A largely helical surface that mixes greasy side chains with charges of both signs poses a double problem: a binder must cover the hydrocarbon without stranding the charges. Such was this site on the pyocin activator protein PrtN from an unclassified Roseateles, and the binder was a nanobody. All structures and changes in binding here were computed, not measured.

Target: MSSADVPNSADDAVIAQFLLEKYGSLLGRQALAEVLRFPTPEAFDRHLQRGHLDLPVVKFQGRRGVYVLATDVARYLVRSSRSGEAATA

Starting nanobody: EVQLVESGGGLVQAGESLRLSCAASGSISSFNIVGWYRQPPGKQREGVAAIVRHDYTLYAESVKGRFAISKANAKNTVYLQMNSLRPEDTAVYYCKVLDASGSYWGQGTQVTVSS

Co-folded model of the target and the binder:
């Protein structure tokens, strides 16, 4: 195994499978706050509203709130600690 | 480069416990994901457990309630506590860590659970 492999879609897929099993295909604000380690769903909302999170949101007609696909959350988790800092700068 | 060395595998009877360790040559506190994977005989490698965002644990449904992942940053070590082992847990177990620049695998440790 190469010790220097670049994160790729296979890494995303494994984390996505964990999230699918726990939360289903869509994560709402409560689940997002838990997984992304915000102290409250309101704190998550504020960071999202201010553009501090590079997450593709999904909205449904007739439903309130923000949802994110488990696959997109997985991608964010795989790339985010160092990439998220660079992306927001 | 980060080197990962797994230990703690072996042959055990169904119902027994094992604890796997994965010692890293560098600081594991810098990785955004640390985890355990396994490859059962004749099957594809599958995810077992992961820690994301330094302290949030995720588990495959097949091991939830029986396995526990943890890490000790001061020891640069990731652990997998495996309780109530079943023959279907038989596999080579791999430690993996990820950051934005790449991923690193250990060489694996064999776990065999006999009935």
């Amino acid at each position: 195994m190469s010790s220097a492999d670049v994160p790729n879609s296979a890494d995303d897929a494994v984390i996505a499978q964990f999230l699918l099993e726990k939360y289903g295909s869509l994560l709402g604000r409560q689940a997002l706050a838990e997984v992304l380690r915000f102290p409250t769903p309101e704190a998550f909302d504020r960071h999202l509203q201010r553009g501090h999170l590079d997450l593709p949101v999904v909205k449904f007609q007739g439903r309130r709130g923000v949802y994110v696909l488990a696959t997109d959350v997985a991608r964010y988790l795989v790339r985010s600690s160092r990439s998220g800092e660079a992306a927001t700068a | 480069e980060v080197q990962l060395v797994e230990s703690g595998g072996g042959l055990v009877q169904a119902g027994e416990s094992l604890r796997l360790s994965c010692a890293a040559s560098g600081s594991i506190s810098s990785f955004n994901i640390v985890g355990w994977y396994r490859q059962p005989p004749g099957k594809q490698r599958e995810g077992v457990a992961a820690i994301v965002r330094h302290d949030y644990t995720l588990y495959a449904e097949s091991v939830k309630g029986r396995f526990a992942i943890s890490k000790a940053n001061a020891k640069n070590t990731v652990y997998l506590q495996m309780n109530s082992l079943r023959p279907e847990d038989t596999a080579v177990y791999y430690c993996k860590v990820l950051d934005a620049s790449g991923s690193y695998w250990g060489q694996g440790t064999q776990v065999t659970v006999s009935s």

Numbering is sequential along each chain, and every mutation was in the nanobody. Initially, its CDR2 lay against the target's Phe18, Leu77 and Arg37, with CDR3 near the target's Asp11. Each step began from the parent sequence, the best so far.

The first step, Arg53Lys, changed a CDR2 residue resting on the target's Arg37 and Leu77. Predicted binding was far worse than the parent's, with no reliable pose. Since the charge was preserved, arginine's broad, flat guanidinium probably mattered.

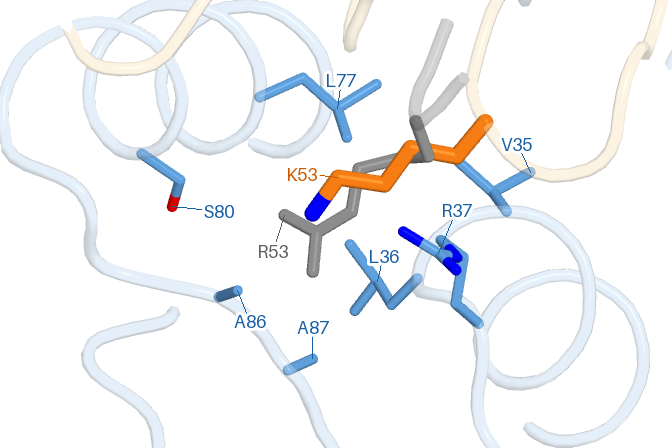
Arg53Lys, with the old side chain gray, the new one orange, and target residues including Arg37 and Leu77 blue. The close-ups each come from a single predicted structure, whose polar contacts are dashed; the text counts only contacts that most of the models share.

In CDR3, Leu98Asn and Tyr104Lys replaced a leucine lying against the target's Asp11 and a tyrosine grazing its Ala4. The pair likely disfavored complex formation strongly. No dependable pose emerged; lost hydrophobic packing at 98 was one possible cause.

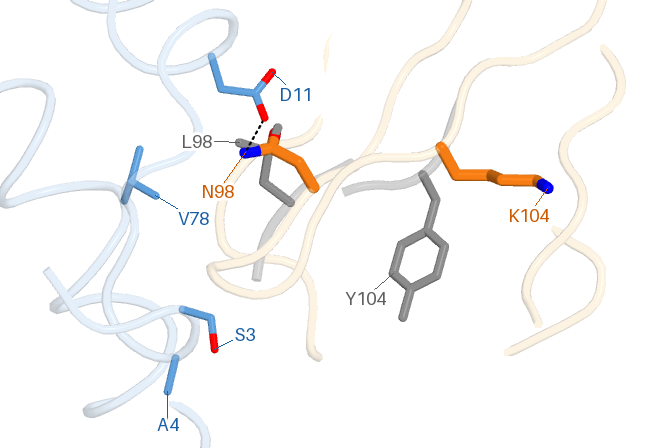
Leu98Asn and Tyr104Lys near the target's Ala4, Asp11 and Val78.

Tyr56Glu came with Gly102Ser and Tyr104Leu. In CDR2, Tyr56 had hydrogen-bonded to the target's Lys22 and Tyr23 and covered Glu34, Val35 and Arg37; the other two only brushed the target's N-terminal stretch. Predicted affinity fell steeply, and the pose became uncertain. A carboxylate beside the target's Glu34 may have contributed.

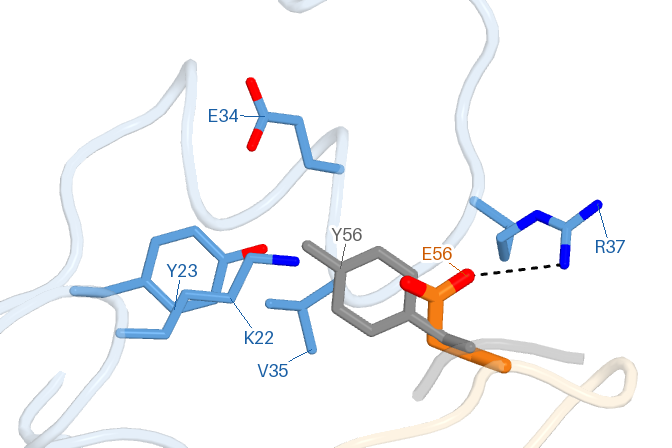
Tyr56Glu among the target's Lys22, Tyr23, Glu34, Val35 and Arg37.

Tyr56Arg altered the same tyrosine, alongside Asp99Tyr and Ser101Lys, CDR3 positions skimming the target's Pro7. Modelled binding was much worse, without a convincing pose. Arginine might have repelled the target's Lys22 and Arg37, though it was not tested alone.

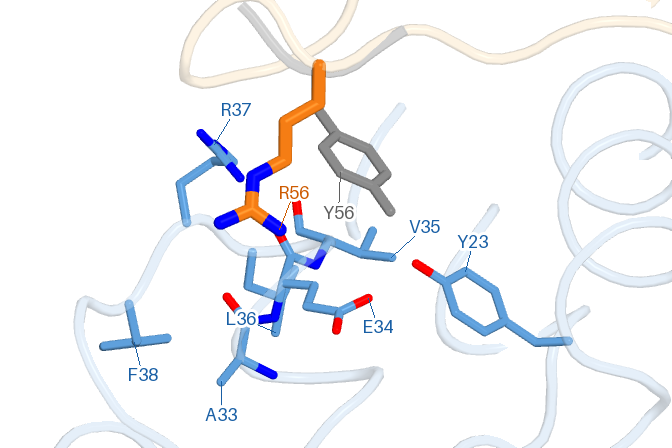
Tyr56Arg overlaid on the parent's pose, near the target's Glu34, Val35 and Arg37.

Phe31Gly removed a CDR1 ring with no lasting target contact, while Leu98Ile reshaped the side chain against the target's Asp11. Affinity probably rose, and this became the parent sequence. Ile98 also reached the target's Arg82, both new residues made backbone hydrogen bonds to its Ser81, and the nanobody's Ser103 bonded to Asp11. Together, the mutations seemingly let both loops settle closer.

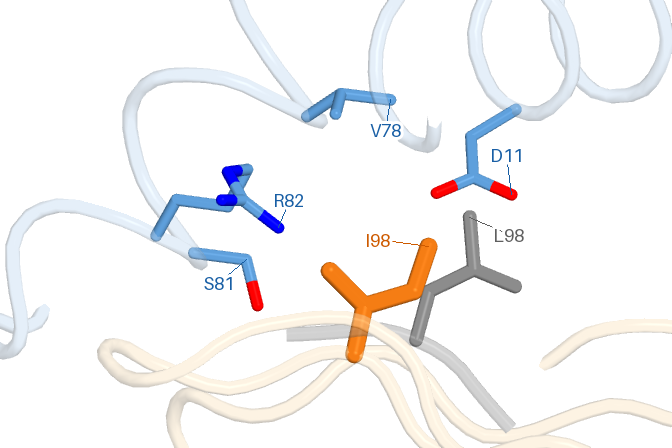
Leu98Ile beside the target's Asp11, Ser81 and Arg82.

Asn32Arg enlarged a CDR1 residue grazing the target's Ser81, and Ile98Val shortened the side chain against its Asp11 and Arg82. Predicted binding fell far below the parent's, and no trustworthy pose remained. Either added positive charge near Arg82 or thinner packing could have been responsible.

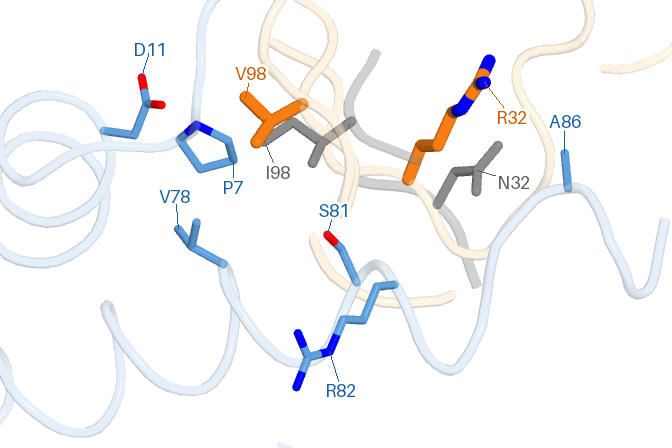
Ile98Val and Asn32Arg near the target's Asp11, Ser81 and Arg82.

Ser103Asp put a charge on the CDR3 residue hydrogen-bonded to the target's Asp11. It likely favored complex formation and was kept. Asp103 formed a salt bridge with the target's Arg82, while the framework's Tyr37 gained a hydrogen bond to Asp11 and its neighboring CDR2 segment touched the target's Phe18 through Ala60. These gains apparently outweighed bringing Asp103 near Asp11, and the nanobody's Lys96 near Arg82.

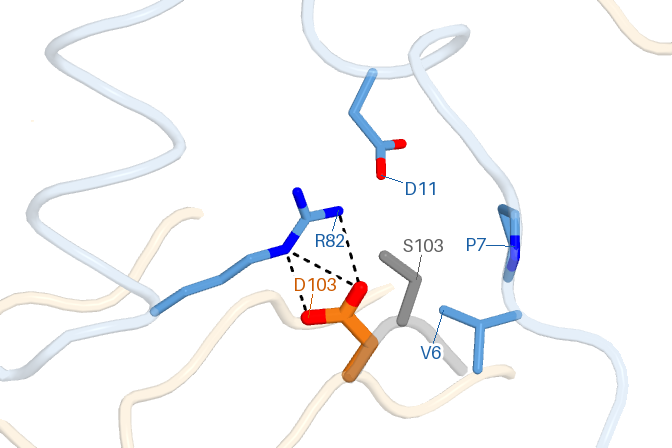
Ser103Asp with the target's Asp11 and Arg82.

Asn32Asp and Tyr56Val changed the light contact with the target's Ser81 and the ring bonded to its Lys22 and Tyr23. The affinity prediction went down. Val56 touched only the target's Val35 and Arg37, and the nanobody's Ala60 left Phe18. A new backbone hydrogen bond from its Thr57 to Lys22 seemingly did not compensate in this background.

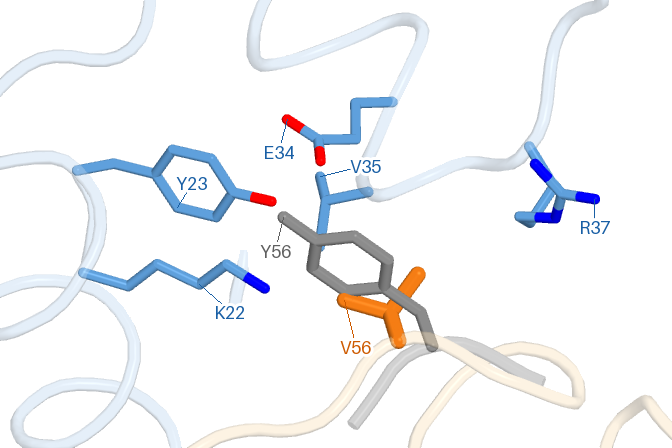
Tyr56Val with the target's Lys22, Val35 and Arg37.

Asn32Asp was then paired with Arg53Thr. Asn32 still grazed the target's Ser81, while Arg53 now lay along its Leu36, Arg37 and Leu77 and bonded to Ser80. Computed binding was much worse. Thr53 bonded to the backbone of the target's Val35 but lost Leu77 and Ser80, suggesting it was too short.

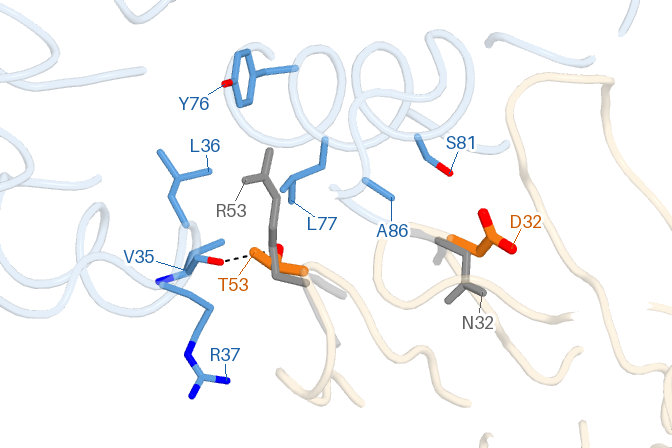
Arg53Thr and Asn32Asp near the target's Val35, Arg37, Leu77 and Ser81.

Arg53Pro, Asp55His and Ile98Pro replaced that arginine, CDR2's salt bridge to the target's Arg37, and the packing on its Asp11 and Arg82. Affinity probably sank far below the parent's, with no credible pose. Lost contacts and proline's backbone constraints were both plausible causes.

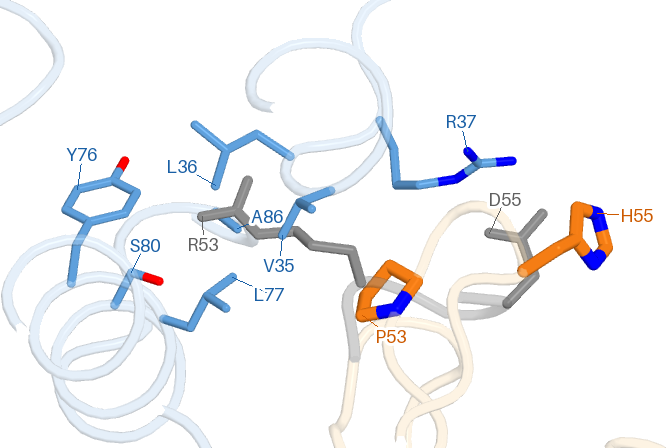
Arg53Pro and Asp55His overlaid on the parent's pose, near the target's Arg37, Leu77 and Ser80.

His54Gly, Tyr56Phe and Asp99Ser changed a CDR2 residue without stable contacts, the tyrosine bonded to the target's Lys22 and Tyr23, and a residue skimming its Ser81 and Arg82. Predicted binding surpassed the parent's, and all three were carried forward. Phe56 kept most of the packing without the hydrogen bonds, and the nanobody's Arg53 lost its bond to Ser80. The contacts did not explain the gain.

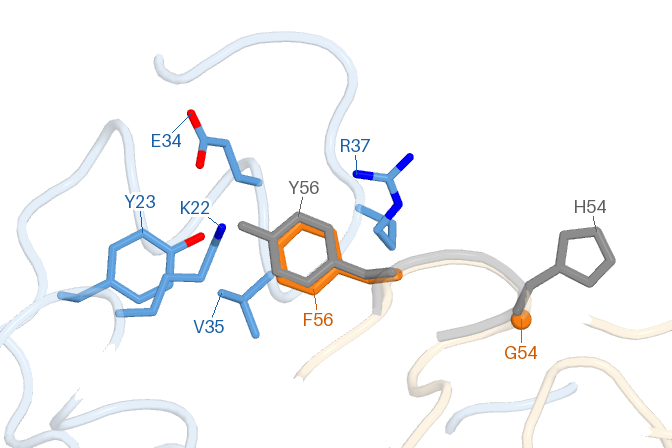
Tyr56Phe and His54Gly near the target's Lys22, Glu34, Val35 and Arg37.

Asp55Leu removed the salt bridge to the target's Arg37, and Phe56Trp enlarged the ring on its Lys22, Glu34, Val35 and Arg37. The combination likely hindered complex formation severely, leaving no reliable pose. An unpaired Arg37 or crowding by the indole could have accounted for it.

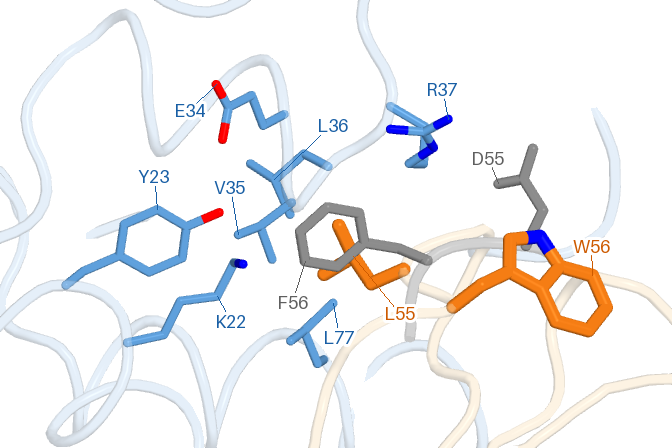
Phe56Trp and Asp55Leu overlaid on the parent's pose, near the target's Lys22, Val35 and Arg37.

Ile33Val trimmed a CDR1 residue against the target's Leu77, Val78 and Ser81, while Arg53Lys replaced the arginine bonded to the backbone of its Leu36. Predicted affinity dropped. Val33 retained only Ser81, and Lys53 packed without that hydrogen bond, so each plausibly cost something.

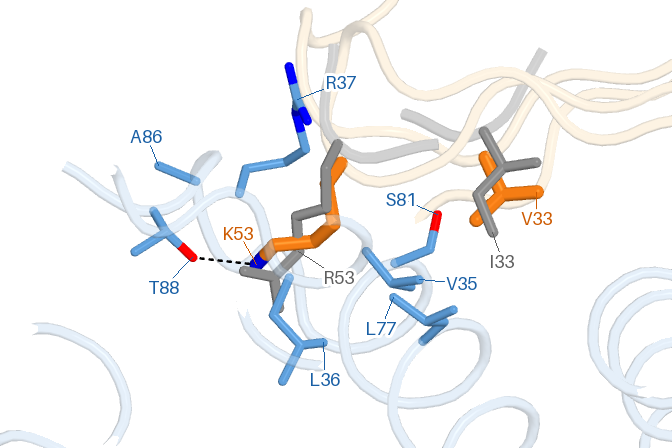
Arg53Lys and Ile33Val near the target's Leu36, Arg37, Leu77 and Ser81.

Ile33Val made the same trim alongside Asp103Asn, which neutralized the partner of the target's Arg82. Modelled binding was far worse. Val33 again lost the target's Leu77 and Val78, and Asn103 traded the salt bridge for a hydrogen bond to its Asp11, which the nanobody's Tyr37 released. Easing the repulsion apparently could not repay these losses.

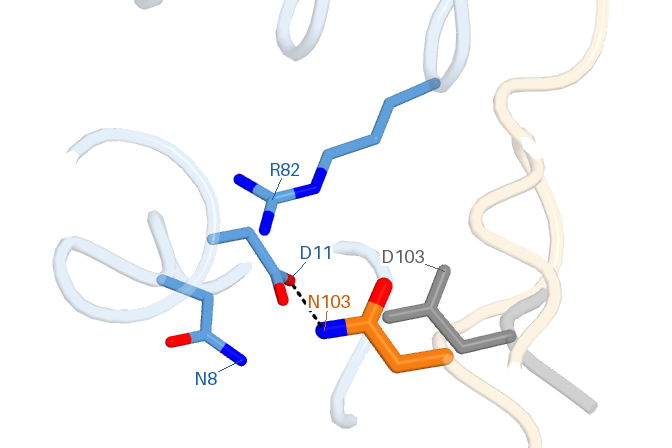
Asp103Asn with the target's Asn8, Asp11 and Arg82.

Asn32Asp returned with Phe56Val, changing the residue grazing the target's Ser81 and the ring spanning its Lys22, Glu34, Val35 and Arg37. Affinity probably rose, giving a new parent sequence. Val56 covered only Val35 and Arg37, but the nanobody's Thr57 and Leu58 engaged Lys22, and its Arg53 regained the target's Ser80. Asp32 and Val56 had fared worse before Gly54 and Ser99 were present, so their value seemingly depended on context.

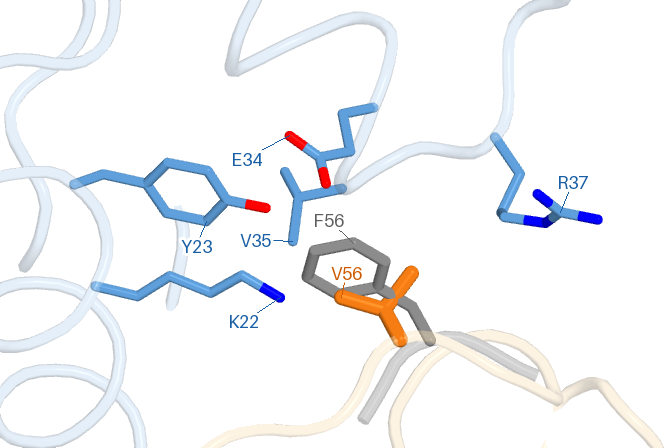
Phe56Val with the target's Lys22, Val35 and Arg37.

Ser99Asp restored the original residue at a position skimming the target's Ser81 and Arg82. Predicted binding was worse than the parent's. Asp99 touched just as lightly, but the nanobody's Arg53 lost its bond to the target's Ser80, perhaps through a small shift in pose.

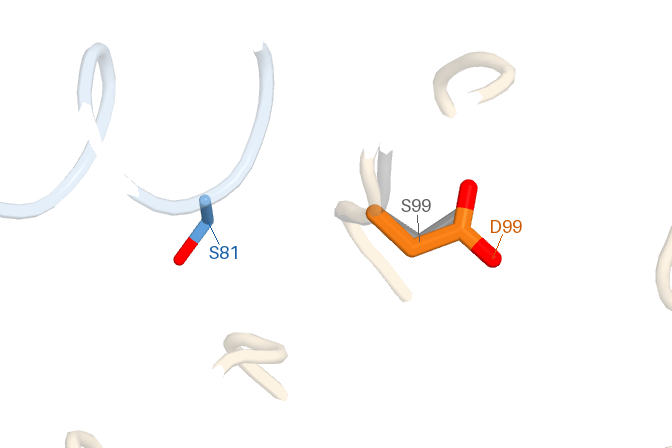
Ser99Asp beside the target's Ser81.

The best design combined Phe31Gly, Asn32Asp, His54Gly, Tyr56Val, Leu98Ile, Asp99Ser and Ser103Asp. It was predicted to bind far better than the start, with a confidently modelled interface.

Final nanobody: EVQLVESGGGLVQAGESLRLSCAASGSISSGDIVGWYRQPPGKQREGVAAIVRGDVTLYAESVKGRFAISKANAKNTVYLQMNSLRPEDTAVYYCKVISASGDYWGQGTQVTVSS

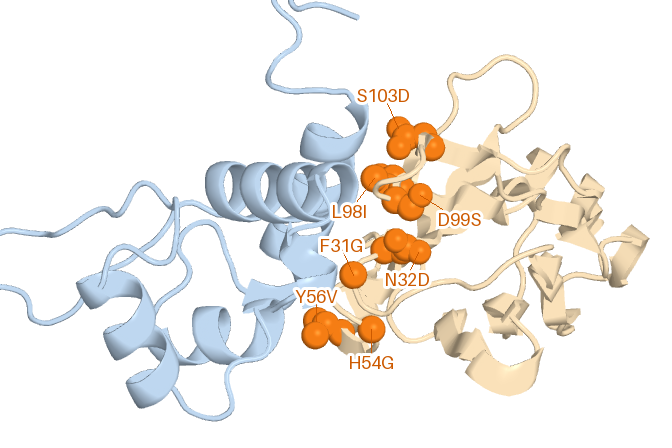
The final complex, with the target pale blue, the nanobody pale orange, and side chains differing from the start as orange spheres.

The predictions favored a binder that paired the target's charges: Asp55 with the target's Arg37, Asp103 with its Arg82, Lys96 with its Asp11, and Lys64 with its Glu21. They favored a long, hydrogen-bonding arginine at binder position 53, reaching the target's Leu36, Leu77 and Ser80. Hydrophobic cover came from the binder's Ile33 on Leu77 and Val78, Ile98 on Asp11 and Arg82, and Ala50 and Leu58 on Phe18. Binder position 56 accepted phenylalanine or, in a suitable background, valine, and 99 preferred serine to aspartate. The predictions argued against replacing Arg53 and, less firmly because these changes came in groups, against shortening Ile33 or Ile98, removing the acids at 55 or 103, and putting a charge or tryptophan at 56.